# Reading mutations in a minibinder against a NeuD family sugar O-acyltransferase

The target was a sugar O-acyltransferase of the sialic acid O-acetyltransferase NeuD family, from Pseudomonadota.

Target sequence: MNRSLAILGAGGHGRVVADCAEAVGWDRIVFFDDKPDAALEGTWAVAGSVKNLLAQASTFDGVAVAVGSNRLRLSLTLALADSGARLVTLVHPRATVSSRSVIGSGSVVIAGAVVNIGARVGQGVIINTGATIDHDCLLEDGVHVAPGAHLAGGVTVGKESWIGIGAVVREYTAIGEGVFVGAGAVVVAPIQSGLKVVGNPARPLER

Starting minibinder sequence: DDDDPLDDGPLSPSELNTMRTIAQHLVEQYAERKRRASGGASQRDLREMRQRITDWAKEHLPEDEVAAAIAAMD

A model of the two together, with the target as the first chain:
Amino acid sequence: MNRSLAILGAGGHGRVVADCAEAVGWDRIVFFDDKPDAALEGTWAVAGSVKNLLAQASTFDGVAVAVGSNRLRLSLTLALADSGARLVTLVHPRATVSSRSVIGSGSVVIAGAVVNIGARVGQGVIINTGATIDHDCLLEDGVHVAPGAHLAGGVTVGKESWIGIGAVVREYTAIGEGVFVGAGAVVVAPIQSGLKVVGNPARPLER
Amino acid sequence: DDDDPLDDGPLSPSELNTMRTIAQHLVEQYAERKRRASGGASQRDLREMRQRITDWAKEHLPEDEVAAAIAAMD
Repeated sequence: MNRSLAILGAGGHGRVVADCAEAVGWDRIVFFDDKPDAALEGTWAVAGSVKNLLAQASTFDGVAVAVGSNRLRLSLTLALADSGARLVTLVHPRATVSSRSVIGSGSVVIAGAVVNIGARVGQGVIINTGATIDHDCLLEDGVHVAPGAHLAGGVTVGKESWIGIGAVVREYTAIGEGVFVGAGAVVVAPIQSGLKVVGNPARPLER
Repeated sequence: DDDDPLDDGPLSPSELNTMRTIAQHLVEQYAERKRRASGGASQRDLREMRQRITDWAKEHLPEDEVAAAIAAMD
């Protein structure tokens, strides 16, 4: 069967998502982006704009939203679902995902990532290269766990928060909505919604 | 230029334009479903859809555009 996947977003992350999709057996990959001149590998091409995909998304066997902005990714994911799109959950063959975890539609789990028992992952989430989500974590919709970030057991991460590359989060830590955790940060205490934190131990950025 | 994790301020012009595209699409989908609606189950679905669109718009659009989106669903 020749399955078609539409990918919204033809930037670097979109190429990562397409590469993952081919590894799991998607046959035809078509990109949509408002930037028509994206440089893409092989036979990949941009076939239209964001508006074009919103109008025709249900004609594809699957749809993936590969936009880096958490707010945009989640909004597009929900709009596409409302249009009858089949939002895929993509799990790279080299990711390790427990059968006793739950991962929402439109989410991706990239090579080397781990999702352990009891974890619950929402819609439009990115679990990026080599990130680890330990037992009983809760990741709300639109979260991005950047490459090599590690969440210990029982961590909760609110909607649209960004856990930076190489950051580590202590067990049972509650991270609010719209939080930014800087690269390499060491989170050992709860973080209120809307804050940006950096460092070891992680502390709010001035101003 | 869409992946700056340190830029969490107001939406950029291009991000806001994308949000407006989404809003127009959602309102058009609501109008289409309203035109096809029949029966009580359809009316419950429409009320839920209207509420989701309203909540989304309040989160992502300027106040005057929220009012316009709501009015378009009447």

All structures and outcomes described here were computed, and none was measured in the laboratory.

## Trial 1: G9F/I22F

G9F/I22F was predicted to diminish binding severely relative to the starting design, the initial reference. The backbone of binder loop residue Gly9 had hydrogen-bonded to target Arg71, while Ile22 in helix 1 had rested against target Ser75 and Leu76. The variant could not be placed reliably on the target. Either bulky ring may have been hard to accommodate.

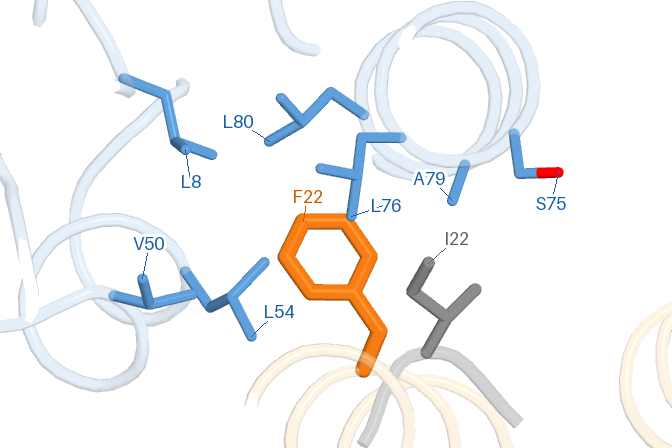
I22F, with the old side chain gray, the new one orange and target residues blue, including Leu54, Ser75 and Leu76. Throughout, dashed lines are the polar contacts of just the one model drawn; a bond that most other predictions lack is treated as absent in the text.

## Trial 2: G9N/M19Y

The predicted effect of G9N/M19Y was neutral. Asn9 lost the backbone hydrogen bond to target Arg71. In helix 1, Met19 had lain against target Arg71, Leu72 and Ser75, whereas Tyr19 concentrated on Leu72, hydrogen-bonding to its backbone. Binder His60 gained a hydrogen bond to target Ser75, so gains may have offset losses. The reference stayed unchanged.

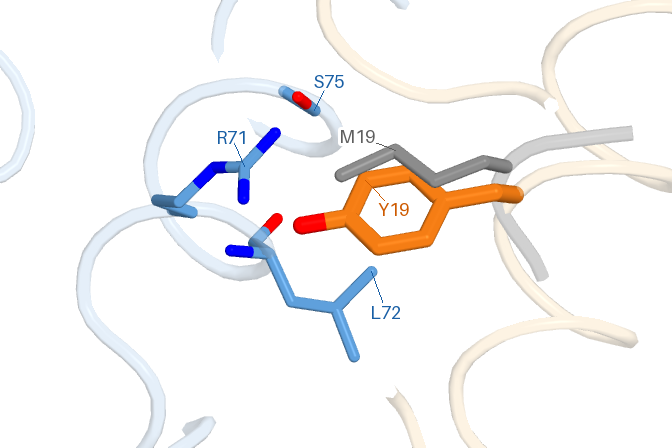
M19Y beside target Arg71, Leu72 and Ser75.

## Trial 3: L6G/E15Q

L6G/E15Q was predicted to be harmless and was not kept. Binder Leu6 had touched target Phe180 and hydrogen-bonded through its backbone to Lys196, but Gly6 only grazed target Trp162. In helix 1, Gln15 loosened the contact with target Leu72. These interactions appeared dispensable here.

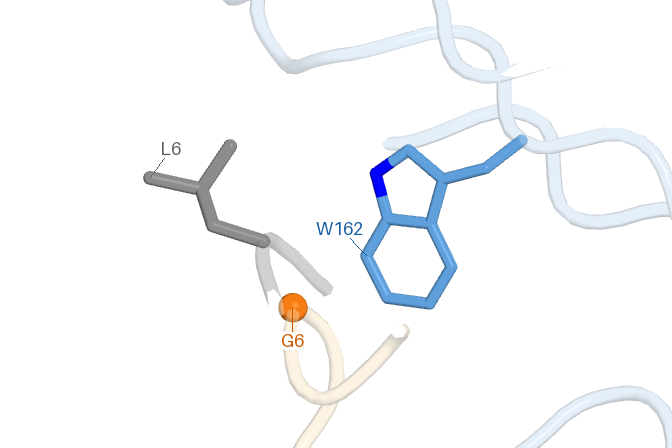
L6G near target Trp162, with the old binder laid onto the new pose.

## Trial 4: D3T

With D3T, the modelled interaction stayed about as strong, and the reference stood. Binder loop residue Asp3 had merely brushed target Gly68 and Ser69, and Thr3 found no lasting partner. Elsewhere, binder His60 gained a hydrogen bond to target Ser75, while binder Pro5 parted from target Trp162.

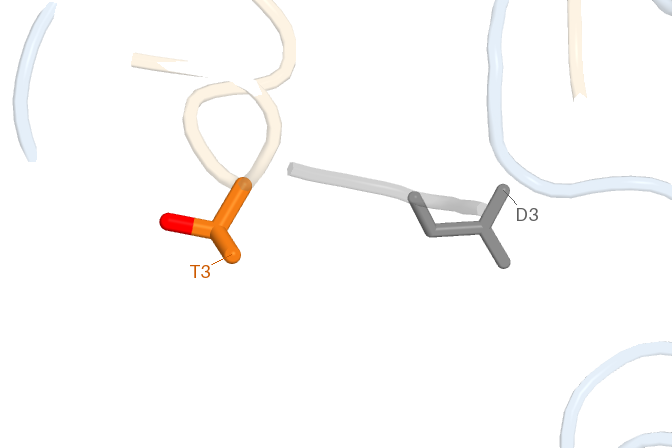
D3T, with the old binder laid onto the new pose and no target residue close enough to draw.

## Trial 5: D3E/R33G

D3E/R33G made little difference to predicted binding and was set aside. The longer Glu3 made no stable target contact, and position 33 in helix 1 had none as either arginine or glycine. Binder His60 again picked up a hydrogen bond to target Ser75, without evident benefit.

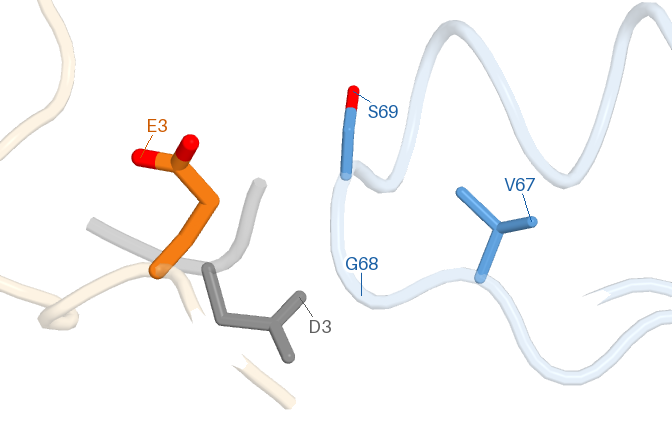
D3E near target Val67, Gly68 and Ser69.

## Trial 6: I22T/L26K

The predicted effect of I22T/L26K was strongly negative. In helix 1, Ile22 had contacted target Ser75 and Leu76, and Leu26 had lightly touched target Ala79 and Asp82. No dependable binding arrangement emerged for the variant. Polar and charged side chains plausibly suited this largely nonpolar patch poorly, though neither mutation was tested alone.

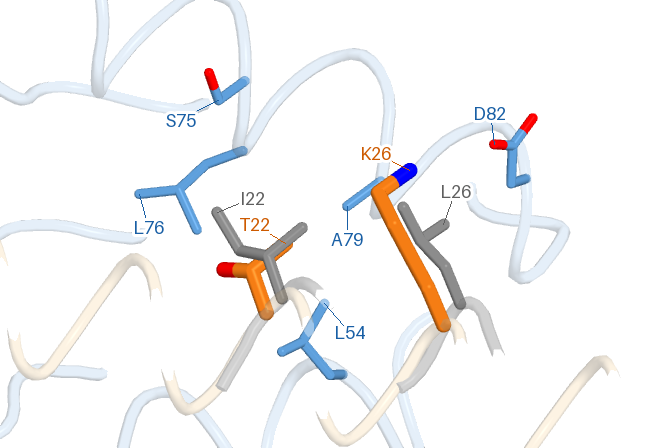
I22T/L26K with target Leu54, Ser75, Leu76, Ala79 and Asp82.

## Trial 7: P5D/D8T

P5D/D8T was predicted to boost binding and became the reference. In the binder's N-terminal loop, Asp5 gave up the packing of proline against target Trp162 and Phe180. Thr8 exchanged a salt bridge with target Lys196 for glancing contacts with target Arg71, Gly178 and Gly194. These changes, mostly losses, did not explain the improvement.

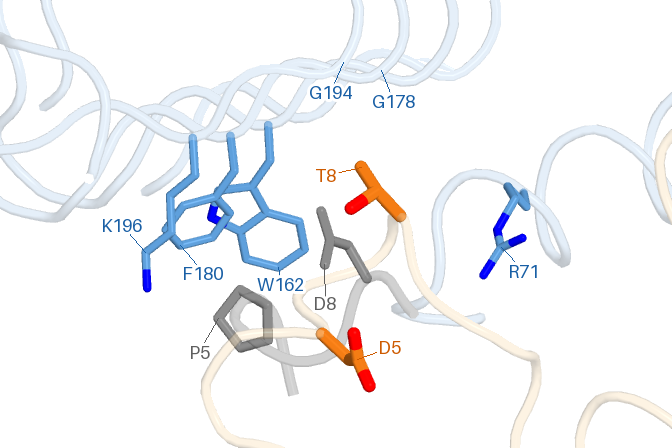
P5D/D8T with target residues including Arg71, Trp162, Phe180 and Lys196.

## Trial 8: D5P/E15Q/I22M

The modelled interaction got stronger with D5P/E15Q/I22M, and all three mutations were carried forward alongside Thr8. Restored Pro5 again met target Trp162 and Phe180, while Gln15 stayed against target Leu72. Where Ile22 had touched target Ser75 and Leu76, Met22 reached Leu54, Leu76, Ala79 and Leu80.

The binder also shifted, with Gly9 and Met19 leaving target Arg71, and binder Leu11, Met19 and Trp56 gaining contacts with target Leu72, Leu76 and Ala79, respectively. A long, flexible methionine may have fitted this hydrophobic surface better, but its contribution was not isolated.

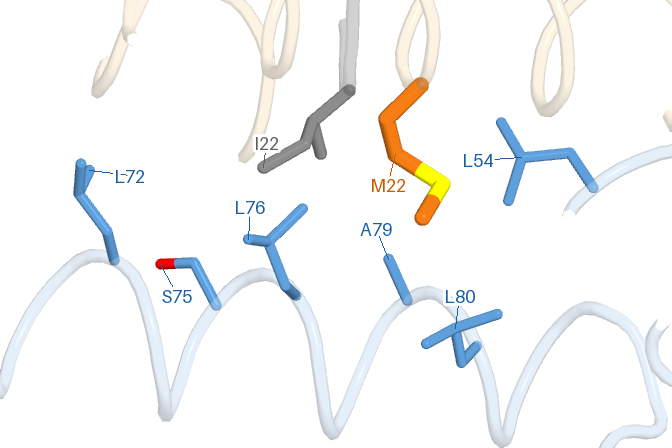
I22M among target residues including Leu54, Leu76, Ala79 and Leu80.

## Trial 9: M22V

M22V was predicted to be very harmful. Met22 had nestled among target Leu54, Leu76, Ala79 and Leu80, whereas Val22 only skimmed Val50, Leu54, Leu76 and Ala79. New hydrogen bonds from binder Thr18 and His25 to target Asp34 and Ser83 did not compensate. Because valine is also hydrophobic, the result suggested that reach and shape mattered here.

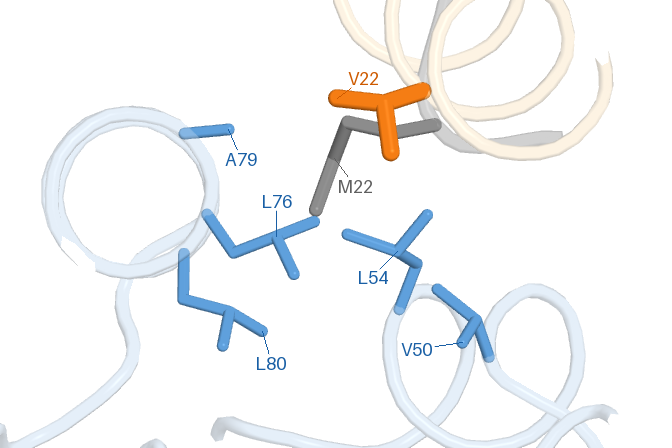
M22V with target Val50, Leu54, Leu76, Ala79 and Leu80.

## Trial 10: M49R/W56F

M49R/W56F had a large positive predicted effect, making this variant the reference. In helix 2, Met49 had lacked a consistent partner, but Arg49 formed a salt bridge with target Asp82 and hydrogen-bonded to its backbone. Phe56 preserved the packing against target Ser75 and Ala79 while losing tryptophan's hydrogen bond to the Ser75 backbone. The new charge pair was a plausible cause, although the smaller ring could also have contributed.

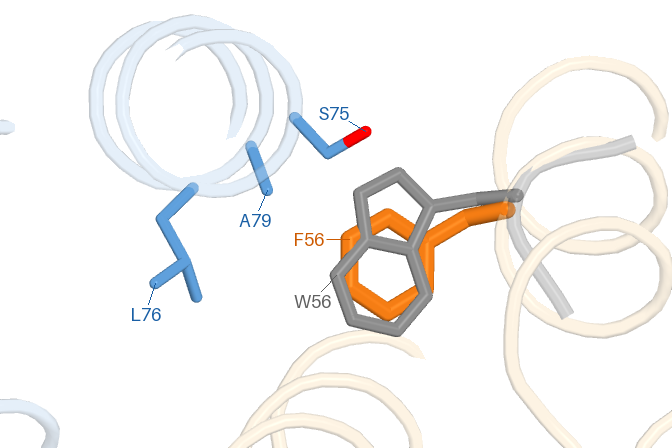
W56F beside target Ser75, Leu76 and Ala79.

## Trial 11: S14Y/F56V

With S14Y/F56V, the modelled interaction got much weaker. In helix 1, Tyr14 leaned on target Asp34 and Lys35, where serine had only grazed Lys35. Val56 lost target Ala79 and scarcely reached Ser75, and binder Met22 separated from target Leu80. Removing the ring at 56 probably left the interface underfilled, though Tyr14 may have shared the blame.

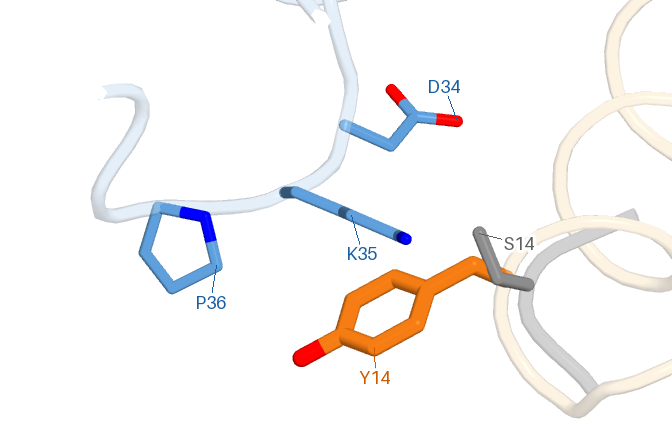
S14Y with target Asp34, Lys35 and Pro36.

## Trial 12: H25F

H25F was predicted to be harmless, with no gain to carry forward. Both histidine and phenylalanine at this helix 1 position rested against target Leu54, suggesting that either ring could cover the leucine regardless of polarity.

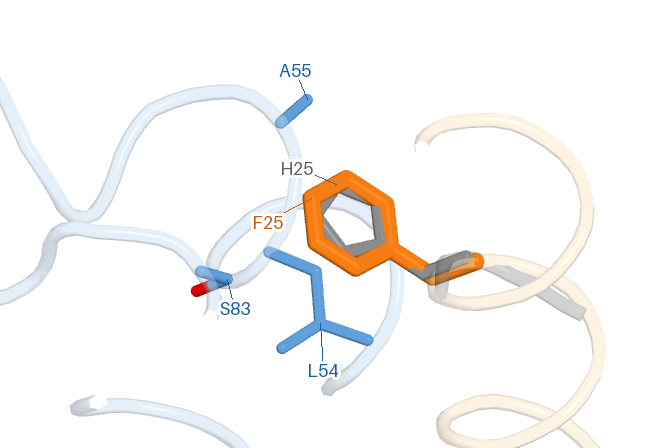
H25F with target Leu54, Ala55 and Ser83.

## Trial 13: D3E

On its own, D3E left predicted binding essentially unchanged. Binder Asp3 had been in marginal contact with target Val67 and Gly68, and Glu3 settled on nothing. As in earlier trials, this loop position seemed to contribute little.

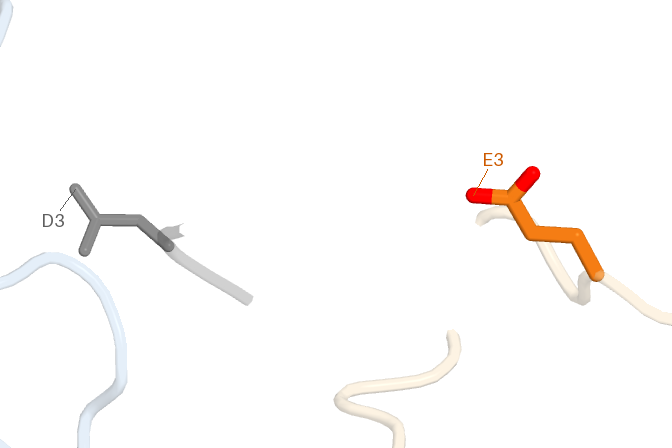
D3E, with the old binder overlaid on the new pose and no target residue near enough to show.

## Trial 14: R49L/F56L

R49L/F56L was predicted to diminish binding sharply. Leu49 still touched target Asp82 but could provide neither the salt bridge nor the hydrogen bond. Leu56 kept target Ser75 but lost Ala79. The result was consistent with a need for positive charge at 49, an aromatic ring at 56, or both.

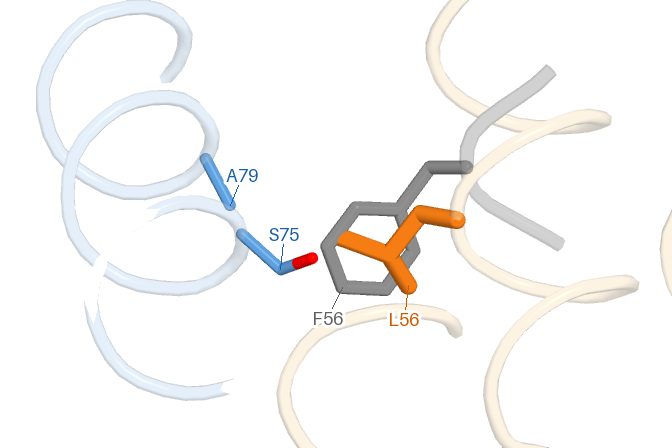
F56L beside target Ser75 and Ala79.

## Trial 15: P5D/S14A/A31R

The predicted effect of P5D/S14A/A31R was negligible, so the reference held. Asp5 traded proline's contacts with target Trp162 and Phe180 for a salt bridge with Lys196, and binder Asp7 gained a hydrogen bond to the backbone of target Asn70. Ala14, like serine, brushed target Lys35, while binder position 31 remained unengaged. The loop seemed able to exchange nonpolar contacts for polar ones.

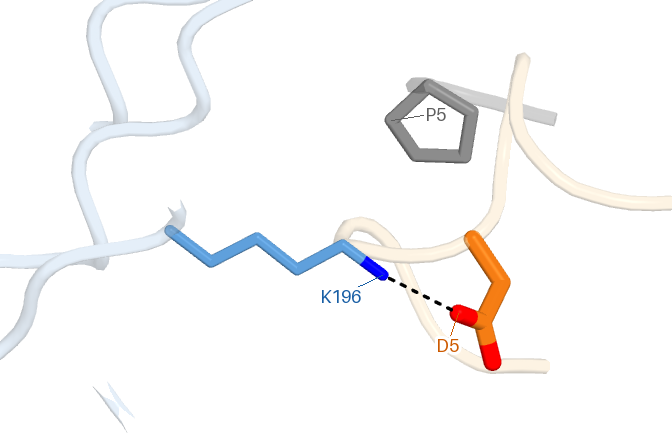
P5D near target Lys196, with the old binder laid onto the new pose.

## Trial 16: D2A/D7N

D2A/D7N neither strengthened nor weakened the modelled interaction appreciably and was not retained. Ala2 lost a faint contact with target Lys35. Binder Asp7 had hydrogen-bonded to target Ser69 and lain against Arg71, whereas Asn7 simply rested on Ser69. Neither loop charge appeared essential.

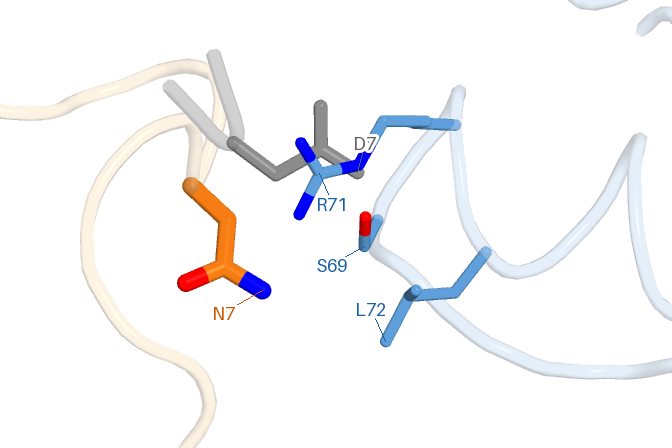
D7N with target Ser69, Arg71 and Leu72.

## Trial 17: T18K/T21V/H60Q

T18K/T21V/H60Q was predicted to be highly harmful. Lys18 gained a salt bridge with target Asp34 and touched Leu72, but lost threonine's contact with Leu76. Val21 kept target Lys51 and lost Val50. In helix 2, Gln60 hydrogen-bonded to target Arg71 and Ser75 without the packing of the histidine ring. Binder Leu11 and Met19 also left target Leu72 and Leu76, respectively. Lost packing may have outweighed the polar gains, though no mutation could be singled out.

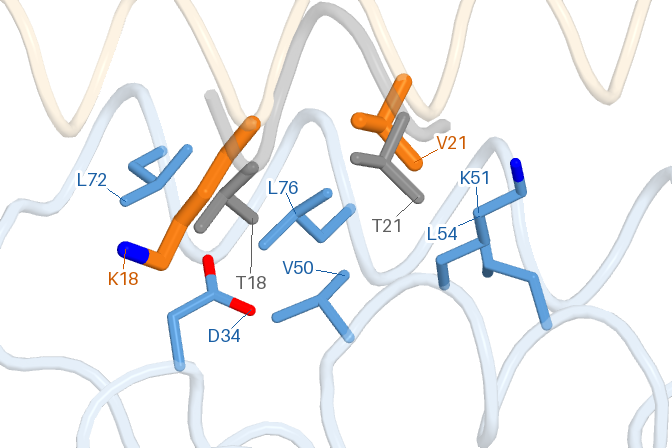
T18K/T21V with target residues including Asp34, Val50, Lys51 and Leu76.

## Trial 18: D7G

D7G was predicted to be helpful and became the reference. Gly7 gave up aspartate's hydrogen bond to target Ser69 and only skimmed target residues 69 to 72. However, the backbone of binder Asp4 now hydrogen-bonded to target Ser69, and binder Pro5 and Leu6 paired backbone to backbone with target Asn70 and Arg71, although Leu6 left target Phe180. Removing the side chain may have let the loop settle in a way that aspartate and asparagine did not.

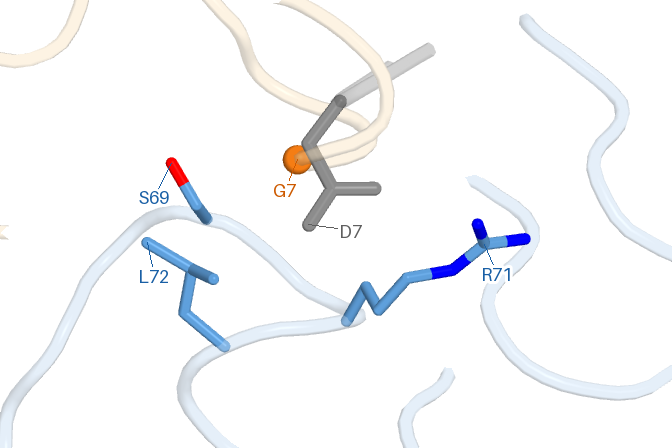
D7G beside target Ser69, Arg71 and Leu72.

## What the predictions favored

The best design came from trial 18. It carried D7G/D8T/E15Q/I22M/M49R/W56F and was predicted to bind far better than the start, with a confidently modelled interface.

Final sequence: DDDDPLGTGPLSPSQLNTMRTMAQHLVEQYAERKRRASGGASQRDLRERRQRITDFAKEHLPEDEVAAAIAAMD

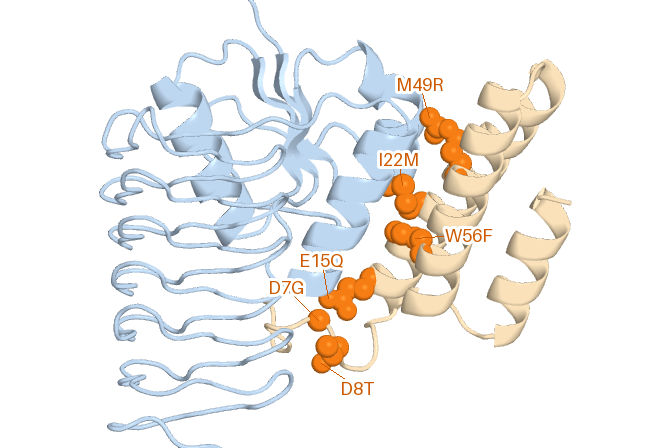
The whole final complex, with the target pale blue, the binder pale orange and side chains that differ from the start as orange spheres.

The predictions favored a long, flexible hydrophobic side chain at binder position 22, with methionine reaching target Leu54, Leu76, Ala79 and Leu80. They also favored the combination of Arg49, facing target Asp82, and an aromatic ring at 56, covering target Ser75 and Ala79. Binder Thr18, Thr21 and His60 supplied surrounding packing, and either histidine or phenylalanine served at 25. In the otherwise tolerant N-terminal loop, glycine was preferred at 7, apparently allowing backbone pairing with target Asn70 and Arg71.

The clearest thing to avoid was shortening Met22 to valine. With less certainty about individual causes, the predictions also disfavored variants with phenylalanine or threonine at binder position 22, lysine at 18 or 26, leucine at 49, or an aliphatic side chain at 56. Added hydrogen bonds and salt bridges did not rescue predicted binding when the central packing was lost.